# Redesigning a minibinder for a Fagaceae DUF4283 domain-containing protein

Target sequence: MEKNSLVNTGLVGKLLSDRVINKNVIKAIILKAWRTSKSVQIVDLKENIFFFKFACEGDKKRILELGPWNIEGFPLILKRWHQNLSIEDMDFSSIPIWI

Starting binder: DRVTINYEDLRRGPVDVVFRARILGQPIDFRARARLLPNGAIEFDAEVIDPEEAGIDRVIFEQEQTPSGPIRARATEIELRN

The predicted pose of the binder on its target:
Amino acid sequence: MEKNSLVNTGLVGKLLSDRVINKNVIKAIILKAWRTSKSVQIVDLKENIFFFKFACEGDKKRILELGPWNIEGFPLILKRWHQNLSIEDMDFSSIPIWI
Amino acid sequence: DRVTINYEDLRRGPVDVVFRARILGQPIDFRARARLLPNGAIEFDAEVIDPEEAGIDRVIFEQEQTPSGPIRARATEIELRN
Repeated sequence: MEKNSLVNTGLVGKLLSDRVINKNVIKAIILKAWRTSKSVQIVDLKENIFFFKFACEGDKKRILELGPWNIEGFPLILKRWHQNLSIEDMDFSSIPIWI
Repeated sequence: DRVTINYEDLRRGPVDVVFRARILGQPIDFRARARLLPNGAIEFDAEVIDPEEAGIDRVIFEQEQTPSGPIRARATEIELRN
């Protein structure tokens, strides 16, 4: 079960931006901000929606728990990916903020 | 603690929220108006729900200003009772 989660060792993220931003620049900023212990693969899913494939569970857990993230003034909302979950049905409109 | 806000609503105007936060280690409940500042940061103009017990009337919480990083808000102004 744990080893089967390598495909499930990922997060779906949406950058809540109303502007078009260079994807390579945004990816570089995200990776620099996250400072993960291992590399992260970023797959484009849709405009401003990315799949982040983590090499280890510790990085994924830390990034998710520290979220949401401010990236260049826009929120990046992260959610766990689950089998049978459609991207179209995911709700990225709500942001939880630690106070 | 955490407060959840609909970001689309926030872009249209102030949003009323309720949350708990710690001031000097004391958990206090607030009713606040959240709004986006011109620089994109979120501000909470918060009134203490039960100010007589807390000794505090109002707190301004603001999103910490970092170029990129976790979204966090902290108290930047505290209005004491009396």

All structures and binding outcomes here are predicted, not measured.

## Round 1

Binder Arg2 lies against target Pro96, Ile97 and Trp98, Thr4 grazes that strand, and Phe44 contacts target Ile99. Do R2V, T4G and F44M raise predicted binding?

They don't; they lower it, and the starting design remains the template. No reliable complex emerges, so any explanation is tentative, but glycine may loosen the binder's first strand, which pairs with the target.

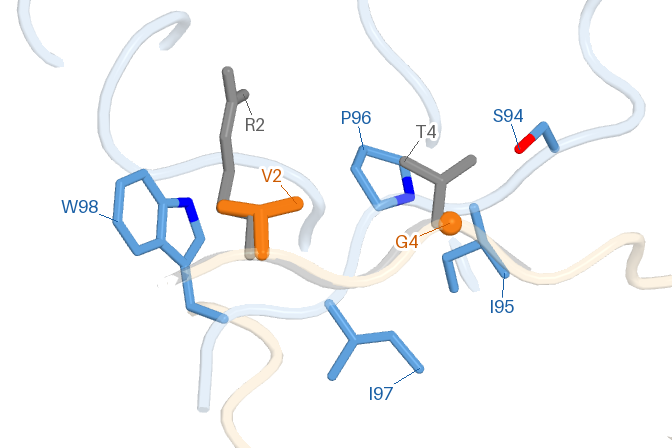
R2V and T4G beside target Ser94 to Trp98, with old side chains gray, new ones orange and target residues blue. Only one of the repeated predictions is pictured each time, with dashes for its possible hydrogen bonds; some don't hold up in repeat predictions, and the text doesn't count them.

## Round 2

In the binder's fourth strand, Gly40 makes no lasting target contact, while Phe44 meets target Ile99. Is G40R with F44L predicted to be affinity-enhancing, affinity-reducing or neutral?

Affinity-enhancing, and it becomes the template. Arg40 hydrogen-bonds to target Gly73's backbone and rests against Phe74, while Leu44 only brushes Ile99. Arginine's reach plausibly extends the interface, though neither change is isolated.

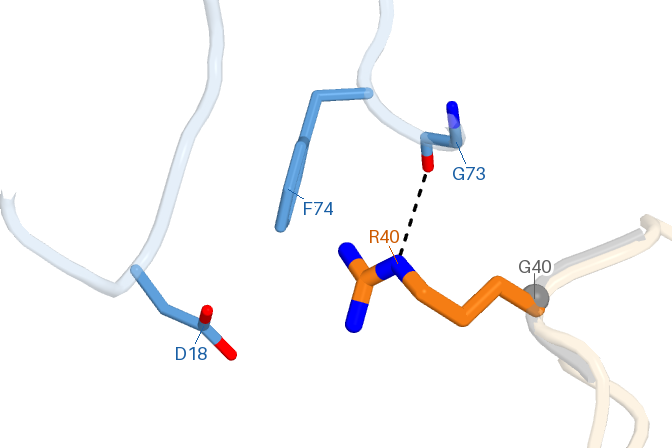
G40R near target Asp18, Gly73 and Phe74.

## Round 3

Binder Val3 pairs with target Ile97's backbone and touches Ile99; loop residue Ser68 contacts target Ile71 and hydrogen-bonds to Glu72. V3A with S68R: keep or toss?

Either. Predicted binding is about the same, and the template stands. Ala3 keeps the backbone bond but loses Ile99. Arg68 trades serine's contacts for target Ile29 and Ala33, so gains may offset losses.

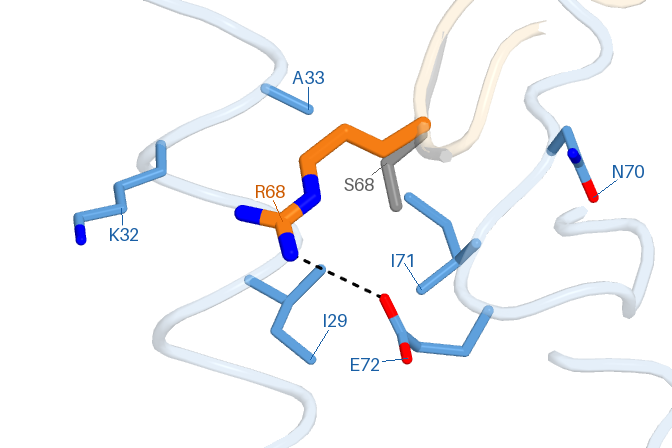
S68R near target Ile29, Ala33, Ile71 and Glu72.

## Round 4

Binder Asp1 bonds backbone to backbone with target Ile99; Arg81 has no stable target contact. Would D1N and R81H help or hurt the modelled interaction?

Help, and both join the template. Asn1 keeps the same bond and His81 gains no partner, so the contacts don't explain the improvement.

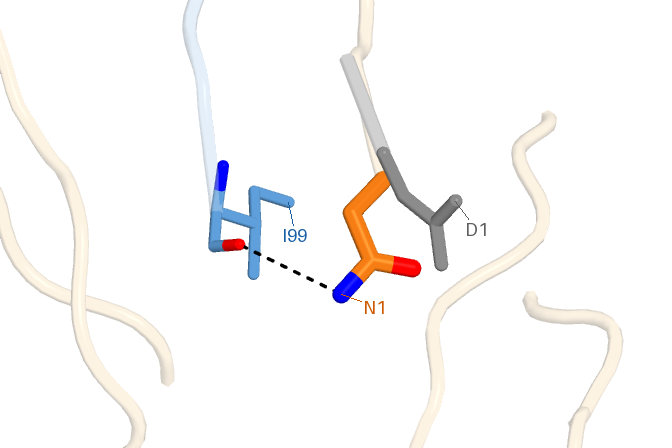
D1N beside target Ile99.

## Round 5

Binder Ser68 hydrogen-bonds to target Glu72, and binder Ile71 nestles among target Pro68, Trp69, Asn70, Pro75 and Ile97. Before S68Q and I71Y are ordered, are they expected to hurt binding?

Yes, predicted binding suffers, and both are dropped. Gln68 touches target Ala33 but loses the Glu72 bonds. Tyr71 keeps isoleucine's contacts and adds target Ile95, yet its ring may fit this largely nonpolar site less comfortably.

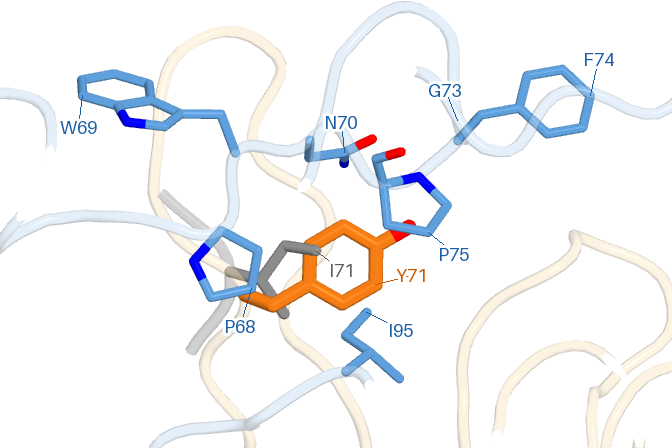
I71Y among target Pro68, Trp69, Asn70, Pro75 and Ile95.

## Round 6

Binder Val3 contacts target Ile97 and Ile99, while Pro67 and Ser68 both hydrogen-bond to target Glu72. Do V3Y, P67Q and S68I raise predicted binding?

They don't; it falls sharply, and the template stays. No trustworthy binding mode is found. Disturbing the paired strand and the loop together may be too much.

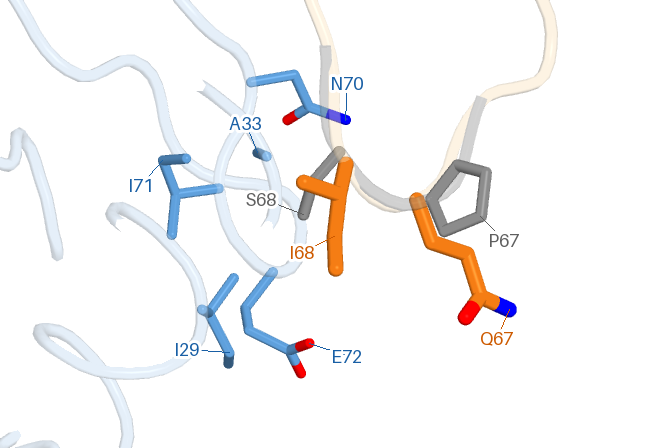
S68I and P67Q near target Ile29, Asn70, Ile71 and Glu72.

## Round 7

Binder Arg11, in the first helix, skims target Leu16 to Asp18. Arg72 hydrogen-bonds to target Leu66's backbone and leans on Trp98. How should R11H with R72L be classed for predicted affinity?

Strongly affinity-reducing, so it is discarded. His11 loses touch with the target. Leu72 still meets Trp98, but its side chain cannot donate a hydrogen bond, and losing that anchor is a likely cost.

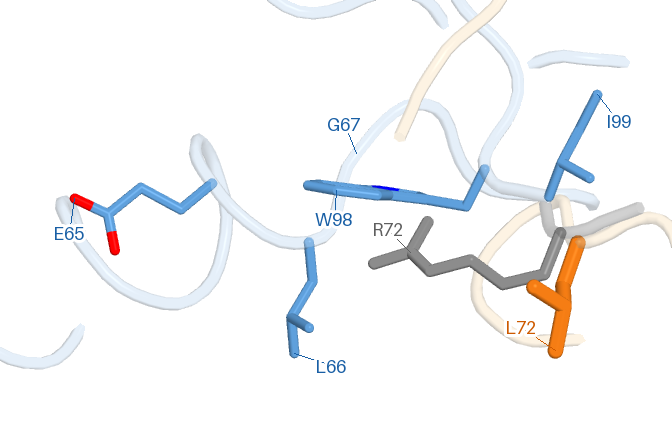
R72L near target Leu66 and Trp98.

## Round 8

Binder Asn1 bonds to target Ile99's backbone; Arg40 engages target Gly73 and Phe74. N1D with R40K: keep or toss?

Toss; predicted binding worsens. Asp1 retains its bond. Lys40 still touches Phe74, but loses the Gly73 bond and sits near the positively charged target Arg19. Charge alone apparently cannot replace arginine's guanidinium group, though restoring Asp1 may also matter.

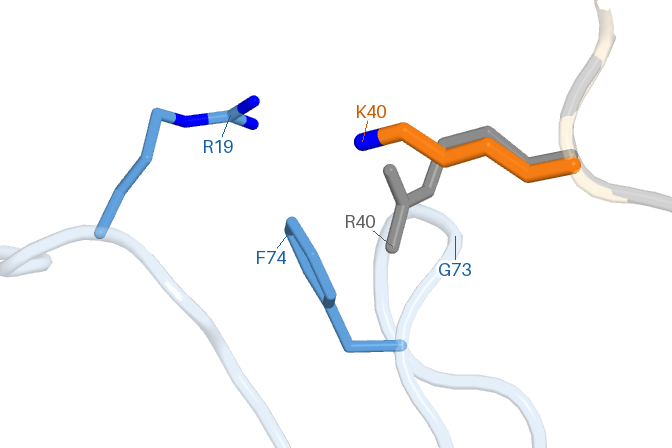
R40K near target Arg19, Gly73 and Phe74.

## Round 9

In the binder loop, Thr66 and Pro67 use their backbones to hydrogen-bond to target Asn70 and Glu72, respectively. Would T66R and P67F help or hurt predicted binding?

Neither, really, and the template stands. Arg66 only grazes Asn70, but Phe67's backbone now bonds to it, suggesting that the loop can redistribute its bonds.

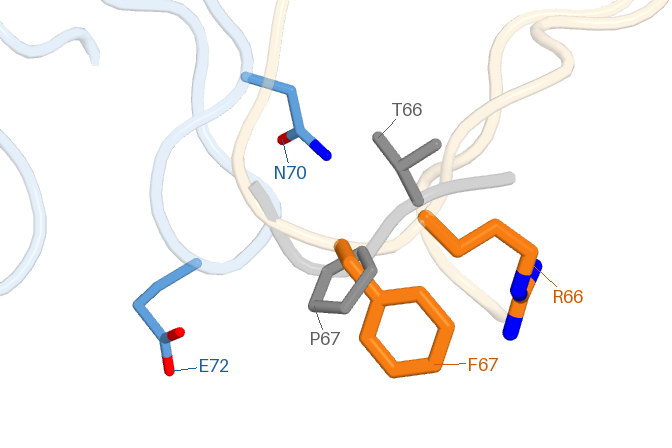
P67F and T66R near target Asn70 and Glu72.

## Round 10

Binder Val3 contacts target Ile97 and Ile99; Ser68 contacts target Ile71 and Glu72. Before ordering V3Q with S68I, should we expect binding to suffer?

Yes, severely in the prediction, so neither is kept. Gln3 preserves valine's contacts, while Ile68 swaps serine's for target Ile29. Both designs carrying Ile68 fare badly, so its branched side chain may strain the loop, although both also alter Val3.

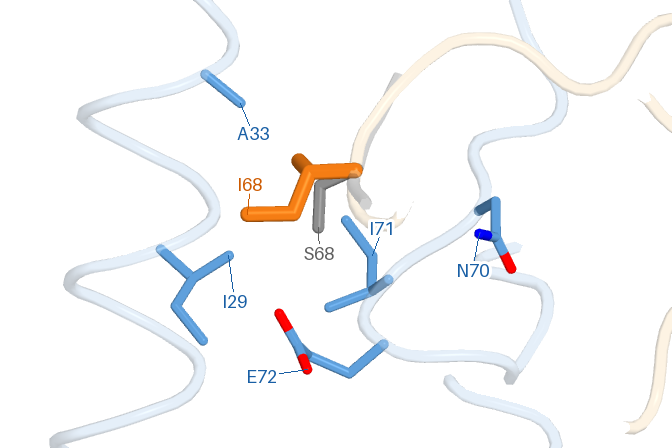
S68I near target Ile29, Ile71 and Glu72.

## Round 11

Binder Arg40 engages target Gly73 and Phe74, and Ile71 occupies the site around target Trp69 and Pro75. Do R40G and I71Y raise predicted binding?

They don't; they lower it greatly, leaving no dependable complex, and are rejected. Removing arginine's contacts probably compounds an awkward tyrosine fit.

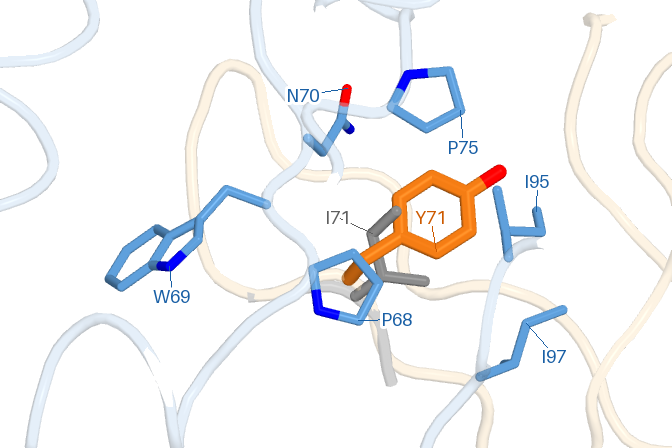
I71Y among target Pro68, Trp69, Pro75 and Ile97.

## Round 12

Binder Arg40 hydrogen-bonds to target Gly73, and Ala73, in the sixth strand, pairs with target Trp98's backbone. Is R40Y with A73F predicted to enhance affinity, reduce it or be neutral?

Reduce it, so the template stays. Tyr40 touches target Phe74 without the Gly73 bond. Phe73 reaches target Ile97 but loses the Trp98 bond, and binder Ile42 and Ile71 lose Ile97, suggesting that the ring crowds its neighbours.

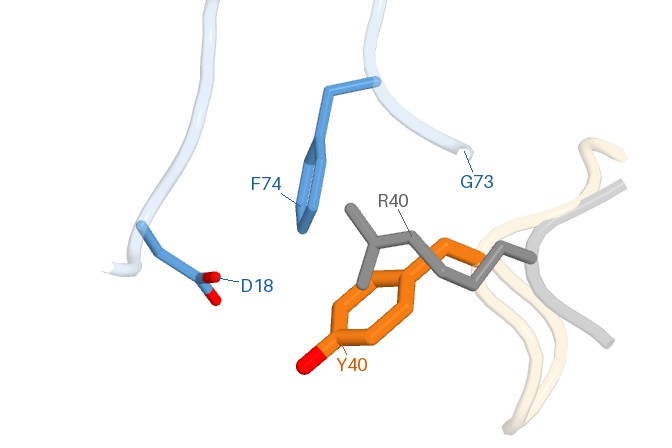
R40Y near target Gly73 and Phe74.

## Round 13

Binder Thr66 and Ala73 make backbone hydrogen bonds to target Asn70 and Trp98, respectively. T66P with A73L: keep or toss?

Either. Predicted binding hardly moves, and the template stands. Leu73 keeps the Trp98 bond and adds nonpolar contact with target Ile97 and Ile99. Pro66 loses the Asn70 bond, perhaps cancelling a gain.

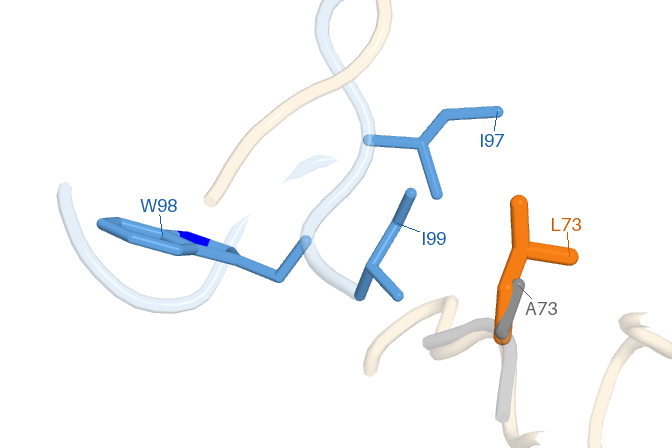
A73L beside target Ile97, Trp98 and Ile99.

## Round 14

Binder Tyr7, in the first helix, covers target Leu16, Pro75 and Ile95; Gly69 bonds to target Asn70's backbone. Would Y7V and G69M help or hurt the modelled interaction?

Hurt, badly, and both are dropped. Val7 holds Ile95 but loses Leu16 and Pro75, probably leaving that hydrophobic patch underfilled. Met69 keeps its bond, though it may reshape the loop, since neighbouring Ser68 loses contacts.

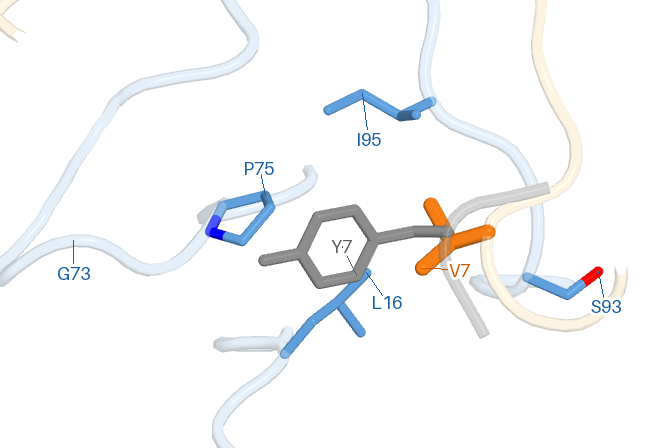
Y7V near target Leu16, Pro75 and Ile95.

## Round 15

Binder Pro67 and Ser68 hydrogen-bond to target Glu72, and Ala73 to target Trp98. Before P67E, S68G and A73L are ordered, are they expected to hurt binding?

No, they are predicted to help, and form the new template. Glu67 contacts target Ile29 and Ile71 and bonds to Glu72's backbone despite their like charges. Gly68 pairs with target Asn70, and Leu73 meets Ile97 and Ile99. Binder Arg2 also gains a salt bridge to target Glu65. Since Leu73 brought no net gain alongside Pro66, the remodelled loop plausibly contributes.

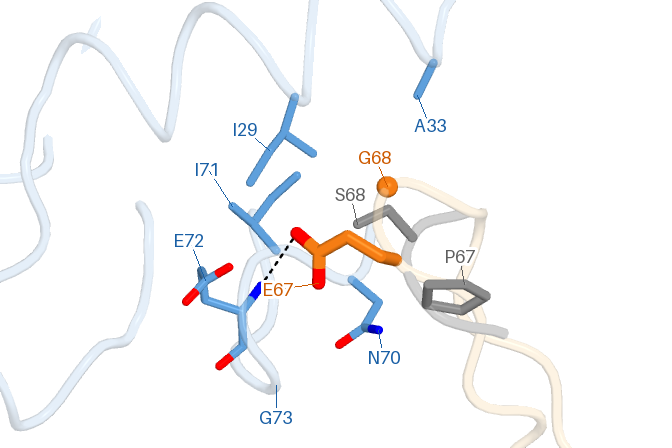
S68G and P67E near target Ile29, Asn70, Ile71 and Glu72.

## Round 16

Binder Arg2 forms a salt bridge with target Glu65, Leu44 brushes target Ile99, and Thr66 bonds to target Asn70. Do R2I, L44Y and T66V raise predicted binding?

They don't; they lower it, and the template stays. Tyr44 contacts Ile99 and Val66 keeps its backbone bond. Ile2 touches target Pro96 and Trp98 but cannot make the salt bridge, a plausible source of the loss.

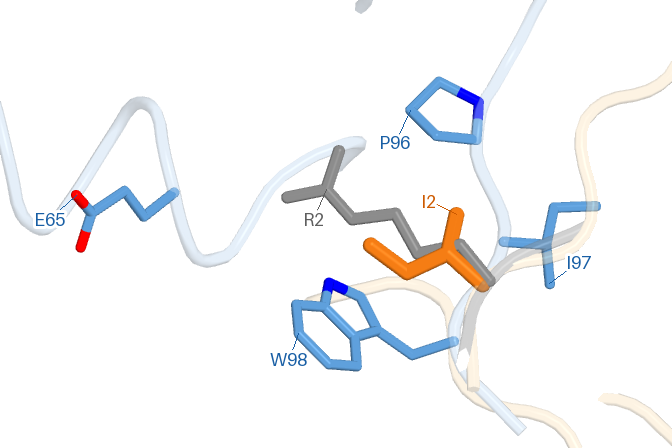
R2I near target Glu65, Pro96 and Trp98.

## Round 17

Binder Pro27, in the third strand, has no persistent target contact; Thr66's backbone bonds to target Asn70. How should P27D with T66I be classed for predicted affinity?

Affinity-enhancing, and both enter the template. Asp27 finds no target partner and Ile66 keeps the same bond, so the contacts leave this gain unexplained.

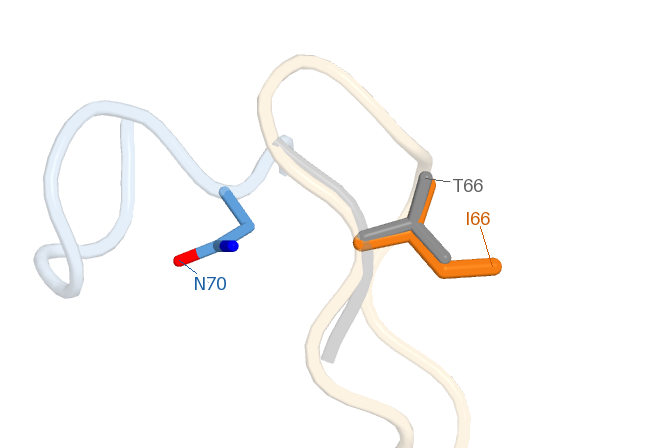
T66I beside target Asn70.

## Round 18

Binder Asp16, in the second strand, and Glu53, in a loop, make no lasting target contacts. D16N with E53R: keep or toss?

Either. Predicted binding is essentially unchanged, and the template stands. Neither new residue engages the target, which probably explains why their charge matters little.

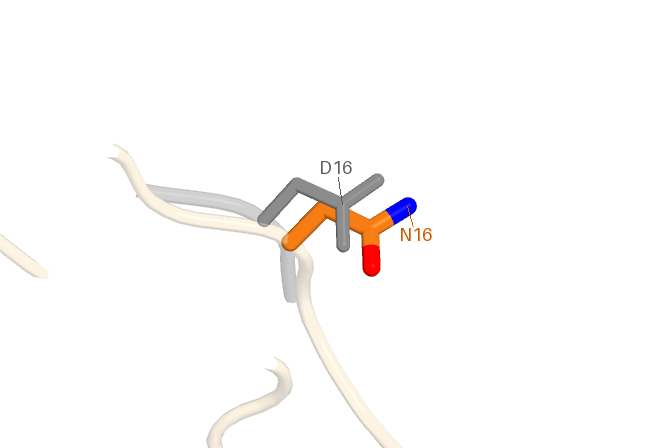
D16N, with no target residue close enough to draw.

## What the predictions favor

The best design comes from round 17 and is predicted to bind far better than the start, with a confidently modelled interface. It carries D1N, P27D, G40R, F44L, T66I, P67E, S68G, A73L and R81H.

Final binder: NRVTINYEDLRRGPVDVVFRARILGQDIDFRARARLLPNRAIELDAEVIDPEEAGIDRVIFEQEQIEGGPIRLRATEIELHN

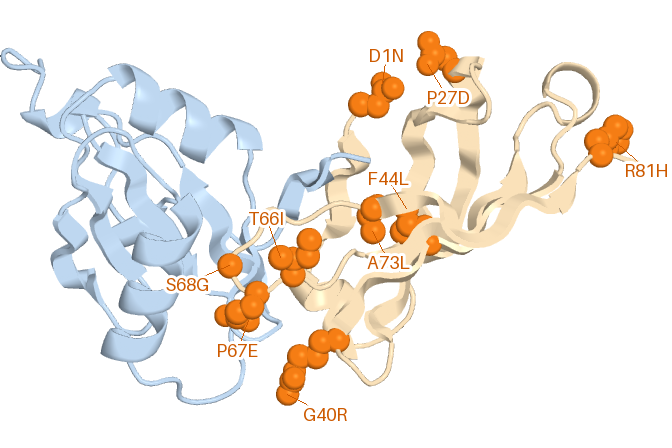
The final complex, target pale blue and binder pale orange, with side chains that differ from the start as orange spheres.

The predictions favor backbone pairing along target Ser93 to Ile99, through binder positions 1, 3, 5, 7 and 73. Nonpolar side chains accompany it: Tyr7 over target Leu16, Pro75 and Ile95, Ile71 beside target Trp69, and Leu73 against target Ile97 and Ile99.

They also favor arginine at binder positions 2, 40 and 72, reaching target Glu65, Phe74 and Leu66's backbone, respectively, and glycines at 68 and 69 that bond to target Asn70. Binder positions 66 and 67 accept varied side chains.

Because changes always come in groups, the warnings are inferences. The predictions argue against replacing those arginines, shrinking Tyr7, putting isoleucine at binder position 68, or introducing aromatic rings at 71 or 73.